# Fitting a nanobody to a charged patch on a bacterial monooxygenase

How does a binder grip a surface that water already serves so well? The site on this bacterial monooxygenase mixes aspartates and glutamates with a few arginines and a little hydrophobic surface. Covering a charged group strips away its water, a cost that a well-placed partner must repay.

The target sequence: MSAEQGTYDWVGIVMAKSAEGDSVARVLGRREDVEVIEQPSFWEIKARDRLVIDFDDVSEELGFEVDGYAIQHEMSTHYGRLVATDDALMLFSDPLEAMEHLSR

The starting nanobody: QVQLQESGGGLEQAGDSLRLSCAASGLTDSRAWMGWFRQAPGKEREFVAYIKWSSGITYYTNSVKGRFTISRDNAKNTVYLQMNSLKPEDTAVYYCARNRRLPTGTSGDPDTYWGQGTQVTVSS

This is the structural model for those sequences.
């Protein structure tokens, strides 16, 4: 990897094509800074630097309440540093930014 | 219905600090995101910072990270933007904004509640 690529890295998640996964893909796919790639059996959802999955946003889209455990159950993998809070899953390429949220 | 009132804008010199305030009135949904957008002359409106009202989770645009801090005071229904190490490129009209969901783009969403805006001008 060149030094300029190491300045800004992708973060992302791979979600099953379930009710939860589809809802996450729809919610995040509305953002200008998020790329959603549909594959035959899964969604890849990625962004540069950071990604925020707000549980209230996903719950509204889905039509019932979900938490981080429900979303992660449908997530086969991720890349970037994942921080789970009571209100959101967040992914960061910068470990210092991720550390700002661990004391919550 | 939500009404937003900004205050604290002004003329500053580069390197100075300024704090913007946005008082929210009406029913405040704890699920909401509140934040700041700005629009410089001849540019599109861009997001600056968001805070989730219920949790205090914050999110910043890269150009202000480390210099600006968003915070909230639940008792006063007020959001603040502390702007340190101001630069001339921070010159813009700053808008307080409130969204039900995390905003989807740099210019906000169709259902965004906007304040009237407050001018920040930074001279070199």
């Amino acid at each position: 990897m060149s030094a300029e690529q190491g300045t800004y890295d992708w973060v992302g998640i791979v979600m099953a094509k379930s009710a939860e996964g589809d809802s996450v893909a729809r919610v995040l796919g509305r953002r200008e800074d998020v790329e959603v790639i549909e594959q035959p059996s899964f969604w890849e959802i990625k962004a540069r630097d950071r990604l925020v999955i707000d549980f209230d946003d996903v719950s509204e889209e889905l039509g019932f309440e979900v938490d981080g455990y429900a979303i992660q159950h449908e997530m086969s993998t991720h890349y970037g540093r994942l921080v789970a809070t009571d209100d959101a899953l967040m992914l960061f390429s910068d470990p210092l930014e991720a550390m700002e949220h661990l004391s919550r | 219905q939500v009404q937003l009132q900004e205050s604290g804008g002004g003329l500053e010199q580069a390197g100075d600090s300024l704090r913007l305030s946005c008082a929210a009135s009406g029913l405040t949904d704890s699920r909401a995101w509140m934040g700041w957008f700005r629009q410089a002359p001849g540019k599109e409106r861009e997001f600056v910072a968001y805070i989730k009202w219920s949790s205090g989770i914050t999110y910043y645009t890269n150009s202000v990270k480390g210099r600006f801090t968003i915070s909230r005071d639940n008792a006063k229904n007020t959001v603040y933007l502390q702007m340190n190490s101001l630069k001339p490129e921070d010159t813009a009209v700053y808008y307080c904004a409130r969204n039900r969901r995390l905003p989807t783009g740099t210019s906000g969403d169709p259902d965004t509640y906007w304040g009237q805006g407050t001018q920040v001008t930074v001279s070199s």

All structures and rankings here are computed, with binding changes judged by how a structure prediction model rates each variant's interface, so nothing is measured. Numbering runs sequentially along each chain, with no antibody scheme. Residues belong to the nanobody unless assigned to the target, and each trial modifies the baseline, the best design so far.

## 1. What happens with W33Y in CDR1 and S54R in CDR2?

The pair ranks far better and becomes the baseline. W33 lay against target D54, whereas Y33 packs and hydrogen-bonds with target D57 in a shifted pose. S54 only grazed target D87, but R54 rests against target D56 and D87 and forms a salt bridge with the former. K52 also gains a bridge to target D57.

A hydroxyl and an extra positive charge plausibly suit this acidic cluster, though the trial cannot divide the credit.

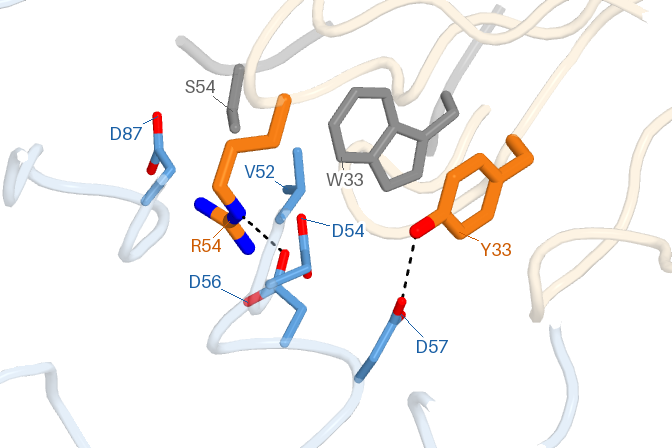
W33Y and S54R near target V52, D54, D56, D57 and D87, with old side chains gray, new ones orange and target residues blue. In every panel, a dashed line is a polar contact in that particular model; some don't hold up in repeat predictions, and the text doesn't count them.

## 2. How does Y33W fare alongside L102F in CDR3?

This variant ranks worse. W33 gives up the hydrogen bond to target D57 and returns to target D54. F102 keeps leucine's contact with target R31, adding packing on target V52 and a backbone hydrogen bond to target D57. The pose shifts, and the nanobody's R31 loses its salt bridges to target D56 and E65, which may outweigh those additions.

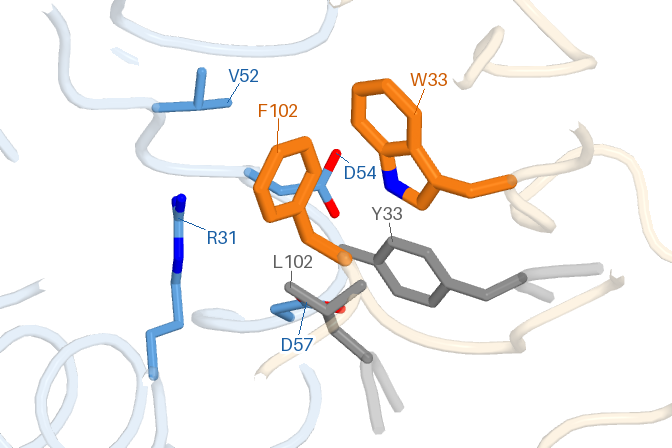
Y33W and L102F beside target R31, V52, D54 and D57.

## 3. What does Y33W do alone?

It ranks worse than the baseline, so tyrosine earns its place. Again the ring moves from target D57 to target D54, and the nanobody's R31 loses both bridges, while R54 and S55 gain polar contacts with target D87. Tyrosine's hydroxyl probably reaches a carboxylate that tryptophan's ring nitrogen cannot, helping to position the neighboring charges.

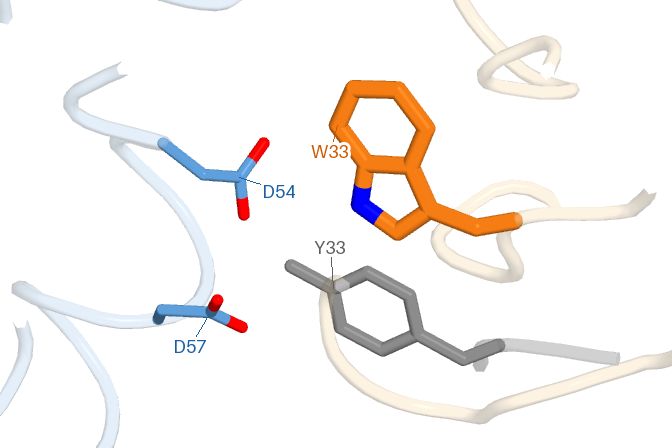
Y33W with target D54 and D57.

## 4. And L102F by itself?

The ranking is far worse. F102 again adds contacts with target V52 and D57, but the pose shifts, Y33 moves from target D57 to target D54, and the nanobody's R31 loses target E65. The bulkier ring may displace a more favorable arrangement. Notice that the drop exceeds that of trial 2, so these substitutions do not simply add up.

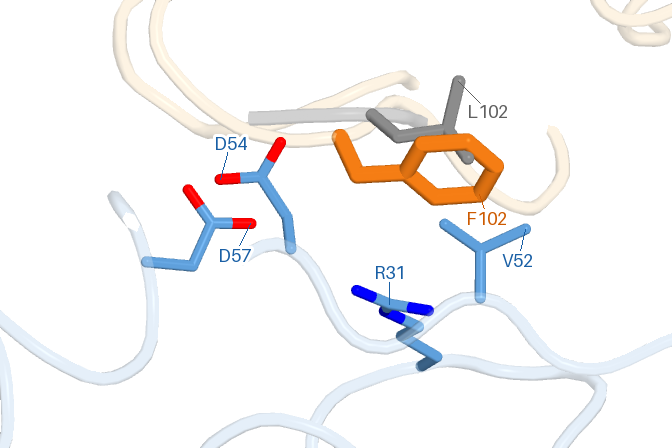
L102F near target R31, V52, D54 and D57, with the old binder laid onto the new pose.

## 5. What comes of P103E in CDR3?

It ranks better and joins the baseline. Proline only brushed target R31, while glutamate forms a salt bridge with target R30, on the helix facing this loop. R101 loses its bridge to target E61 but also stops pressing against target R30. Offering that arginine an opposite charge is a likely benefit, although removing proline also frees the backbone.

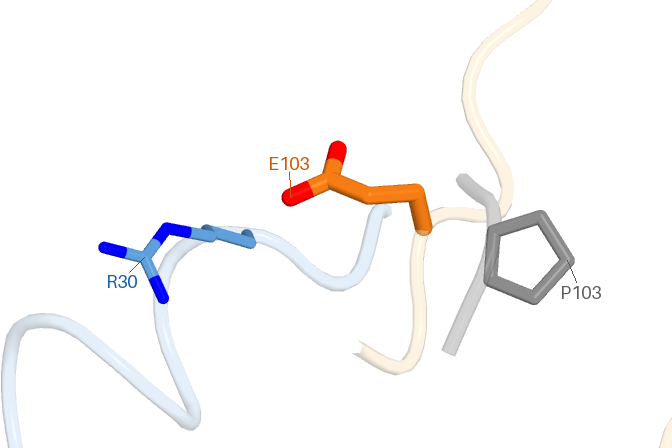
P103E beside target R30.

## 6. Where do Y33L and T104A lead?

Together they rank far worse, and the prediction cannot place the nanobody reliably. Leucine lacks the hydroxyl that Y33 offered target D57, while T104 in CDR3 had only marginal contact with target R30 and E32. That makes position 33 the likelier cause, though neither substitution is tested alone.

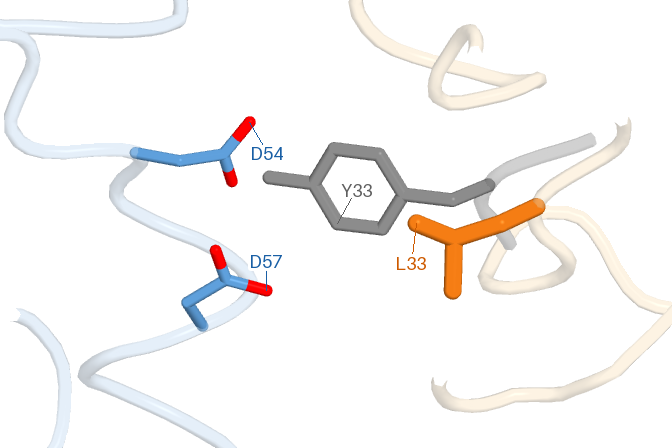
Y33L with target D54 and D57.

## 7. How do Y33F and R54Q compare?

They also rank far worse, with no trustworthy pose to inspect. Phenylalanine keeps the ring but cannot hydrogen-bond to target D57, and glutamine stays polar but cannot form a salt bridge with target D56. Weakening two links to the acidic cluster may explain the result, but their shares are unknown.

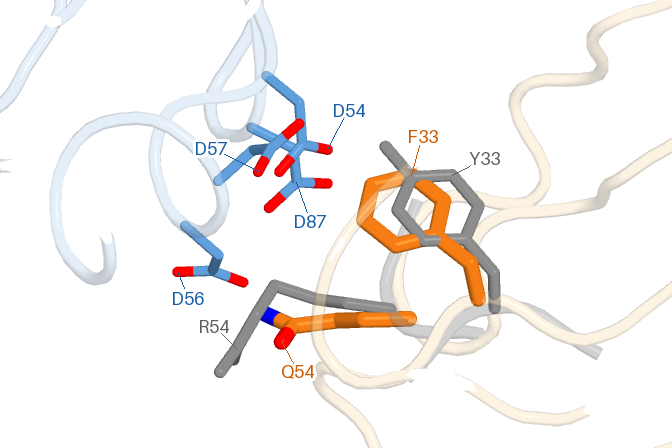
Y33F and R54Q near target D54, D56, D57 and D87.

## 8. What follows from R101K and G108D in CDR3?

The design ranks better, and both substitutions enter the baseline. Like arginine, K101 sits near the positive charge of target R30, and it now packs against that residue. Position 108 has no consistent target contact before or after. The contacts do little to explain this gain, and neither substitution can claim it alone.

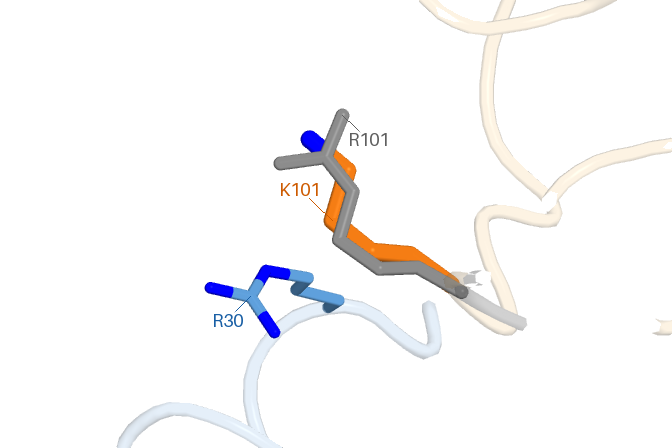
R101K next to target R30.

## 9. What if R31L in CDR1 accompanies L102M?

The result ranks far worse. The nanobody's R31 bridged target D56 and E65, but L31 finds no lasting partner. M102 lies against target R31 just as leucine did. The pose shifts, and R54 loses its packing on target D56 and D87. Removing a charge that served two carboxylates is the more plausible cause, though methionine may contribute.

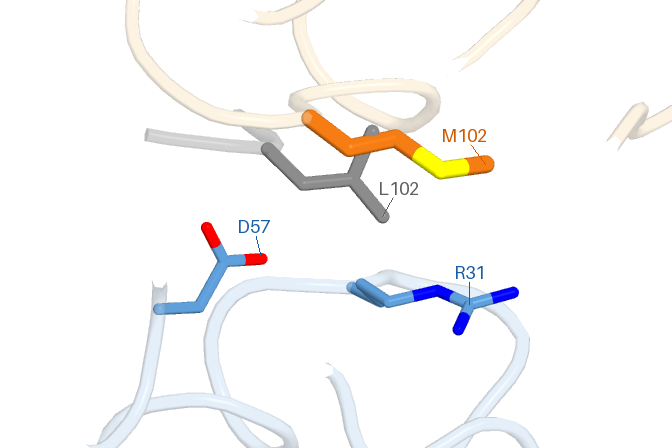
L102M beside target R31 and D57.

## 10. What is the effect of R100N in CDR3?

R100N ranks worse. Arginine formed a salt bridge with the target's helical E60, whereas the shorter, neutral asparagine just skims target D57. K101 also loses its packing on target R30. Position 100 appears to benefit from reach and positive charge.

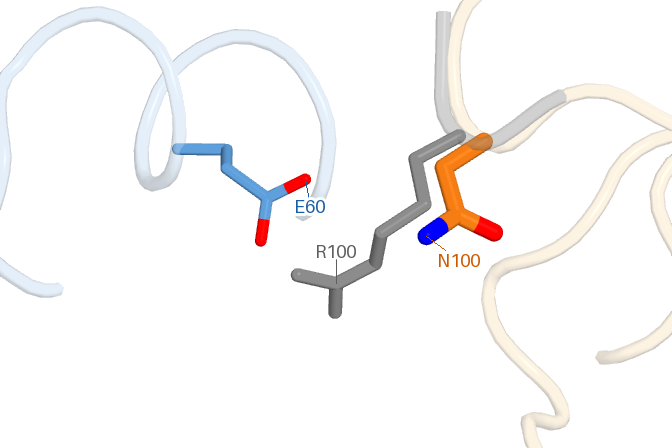
R100N with target E60.

## 11. How does R31E combine with S55Y in CDR2?

The combination ranks far worse, and its pose is too uncertain to assign contacts. Glutamate puts a negative charge where arginine paired with target D56 and E65, so repulsion is a reasonable suspect. Tyrosine may also crowd the spot where the small S55 rested on target D87.

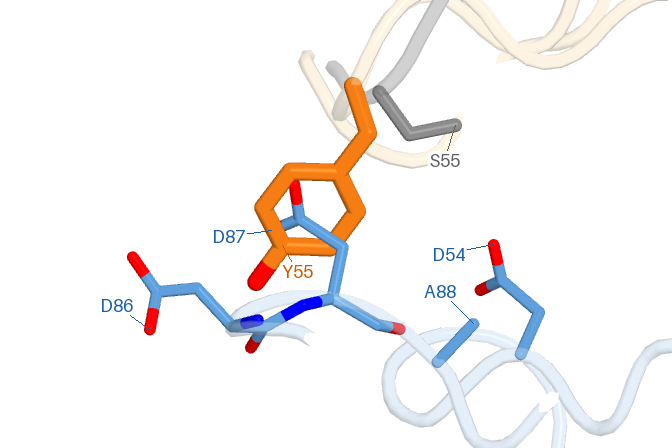
S55Y near target D54, D86, D87 and A88, with the variant laid onto the earlier design's pose.

## 12. What about Y59H in CDR2 with L102F?

This pair ranks far worse. Y59 packed against target R31, while H59 hydrogen-bonds to it and packs on target V52. F102 retains the contact with target R31, and K101 loses its packing on target R30. Since L102F alone fared badly on an earlier baseline, this trial says little about histidine itself.

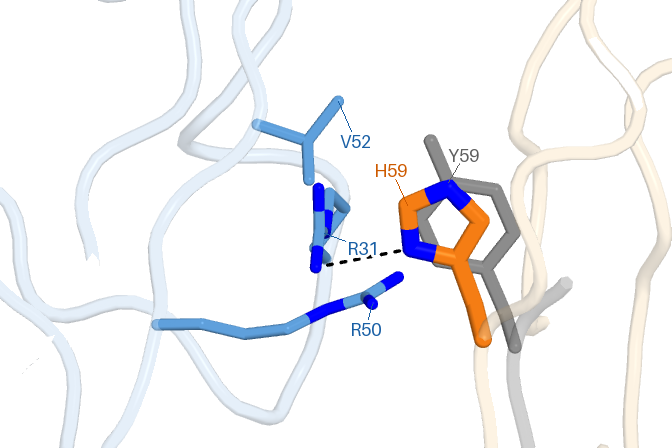
Y59H among target R31, R50 and V52.

## 13. What does I57N do in CDR2?

On its own, it ranks far worse. I57 packs on V52 and M90, a hydrophobic patch on the target's strands. N57 instead packs and hydrogen-bonds with the target's loop residue D87, in a different pose. The new bond apparently cannot replace nonpolar burial, suggesting that isoleucine anchors this otherwise highly charged interface.

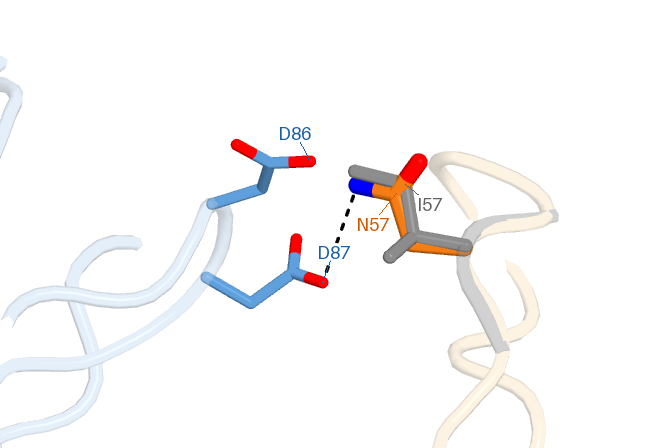
I57N near target D86 and D87, with the old binder laid onto the new pose.

## 14. How do R31H and K101R perform?

They rank worse. H31 still touches target D56 but loses the bridges to target D56 and E65, as expected of a shorter, mostly neutral side chain. R54 trades packing on target D87 for a salt bridge. R101 meets target R30 much as lysine did, so the contacts point toward position 31 without isolating it.

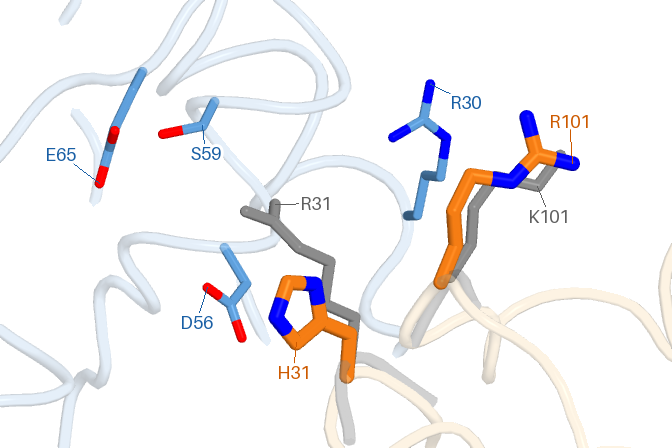
R31H and K101R with target R30, D56, S59 and E65.

## 15. What if K101R comes with R54S?

Now the ranking is far worse. S54 hardly reaches target D56, losing arginine's bridge there and its packing on target D87. K52 also stops packing on target D54 and D56, while position 101 keeps its contacts with target R30. With K101R shared by this trial and the previous one, the steeper drop suggests that R54 matters considerably.

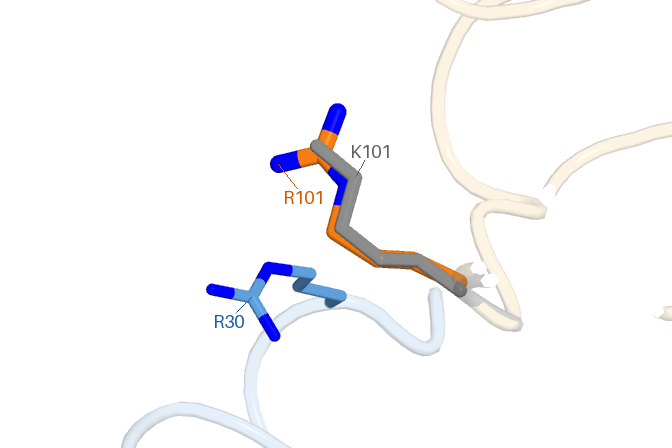
K101R beside target R30.

## 16. What happens when S55A and Y59F each remove a CDR2 hydroxyl?

The variant ranks far worse. A55 still packs on target D87, and F59 keeps target R31 while adding target V52. R54 loses its packing on target D56 and D87, which hints at a subtle change in the loop. Neither hydroxyl had an evident bond to the target, so the size of the drop remains unexplained.

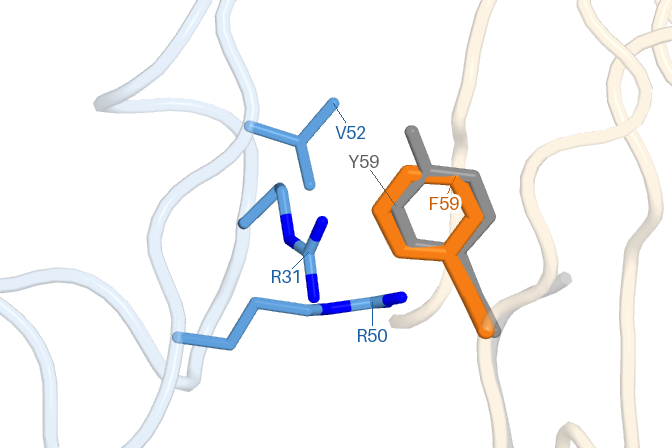
Y59F near target R31, R50 and V52.

## 17. How does Y59F fare with its neighbor T58W?

These two rank worse. T58 made a backbone hydrogen bond to target R50, whereas W58 packs on target E100 and H101, with a backbone bond to the latter. F59 moves from target R31 to target R50 and V52. The pose shifts and Y33 leaves target D57 for target D54, so the new surface may come at the expense of established contacts.

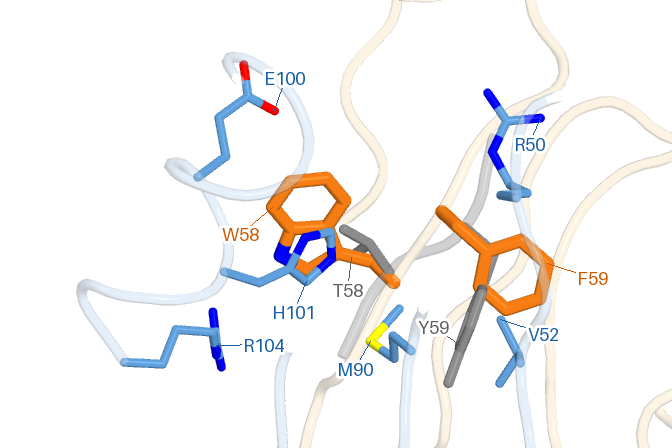
T58W and Y59F with target R50, V52, M90, E100, H101 and R104, the old binder laid onto the new pose.

## 18. What does Y59W bring?

Tryptophan ranks worse than tyrosine. It keeps the packing on target R31 and adds target V52, while K101 loses its packing on target R30. Every replacement tried at position 59 reaches target V52 without improving the design, so that contact alone seems insufficient. Why tyrosine is preferred is unclear.

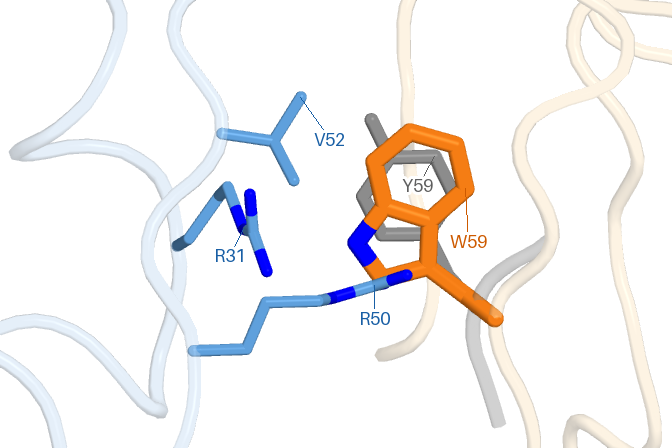
Y59W beside target R31, R50 and V52.

## What does this target want from a binder?

The best design is the baseline from trial 8, carrying W33Y, S54R, R101K, P103E and G108D. It ranks far better than the start and has a confidently predicted interface.

Its sequence: QVQLQESGGGLEQAGDSLRLSCAASGLTDSRAYMGWFRQAPGKEREFVAYIKWRSGITYYTNSVKGRFTISRDNAKNTVYLQMNSLKPEDTAVYYCARNRKLETGTSDDPDTYWGQGTQVTVSS

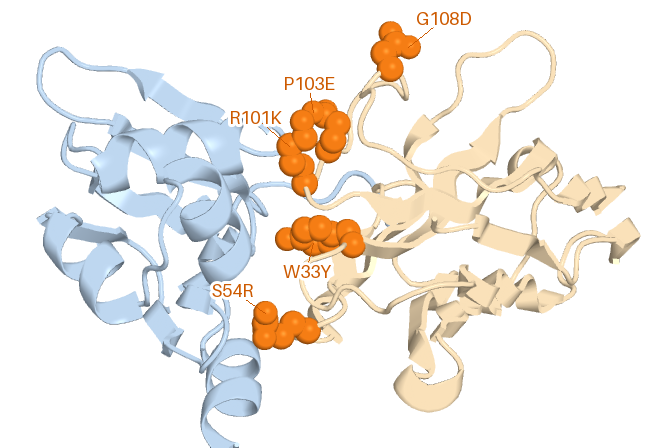
The whole final complex, with the target pale blue, the binder pale orange and side chains that differ from the start as orange spheres.

The predictions favor long, positive side chains facing the target's acids. The nanobody's R31 pairs with target D56 and E65, K52 with target D54, D56 and D57, R54 with target D56, and R100 with target E60. Among these charges, Y33 supplies a ring and a hydrogen bond to target D57.

They also favor a hydrophobic I57 on target V52 and M90, with Y59 and L102 against target R31. S55 on target D87 and T58 by target R50 are worth retaining, though each is changed only in pairs. Near target R30, glutamate at 103 helps, although its bridge is not evident in the final model, and K101 and D108 are supported only together.

The predictions argue against removing or reversing the interface's positive charges, making position 57 polar, or enlarging positions 33, 59 and 102. Here an added contact often comes with a worse ranking, so judge each one by what it displaces.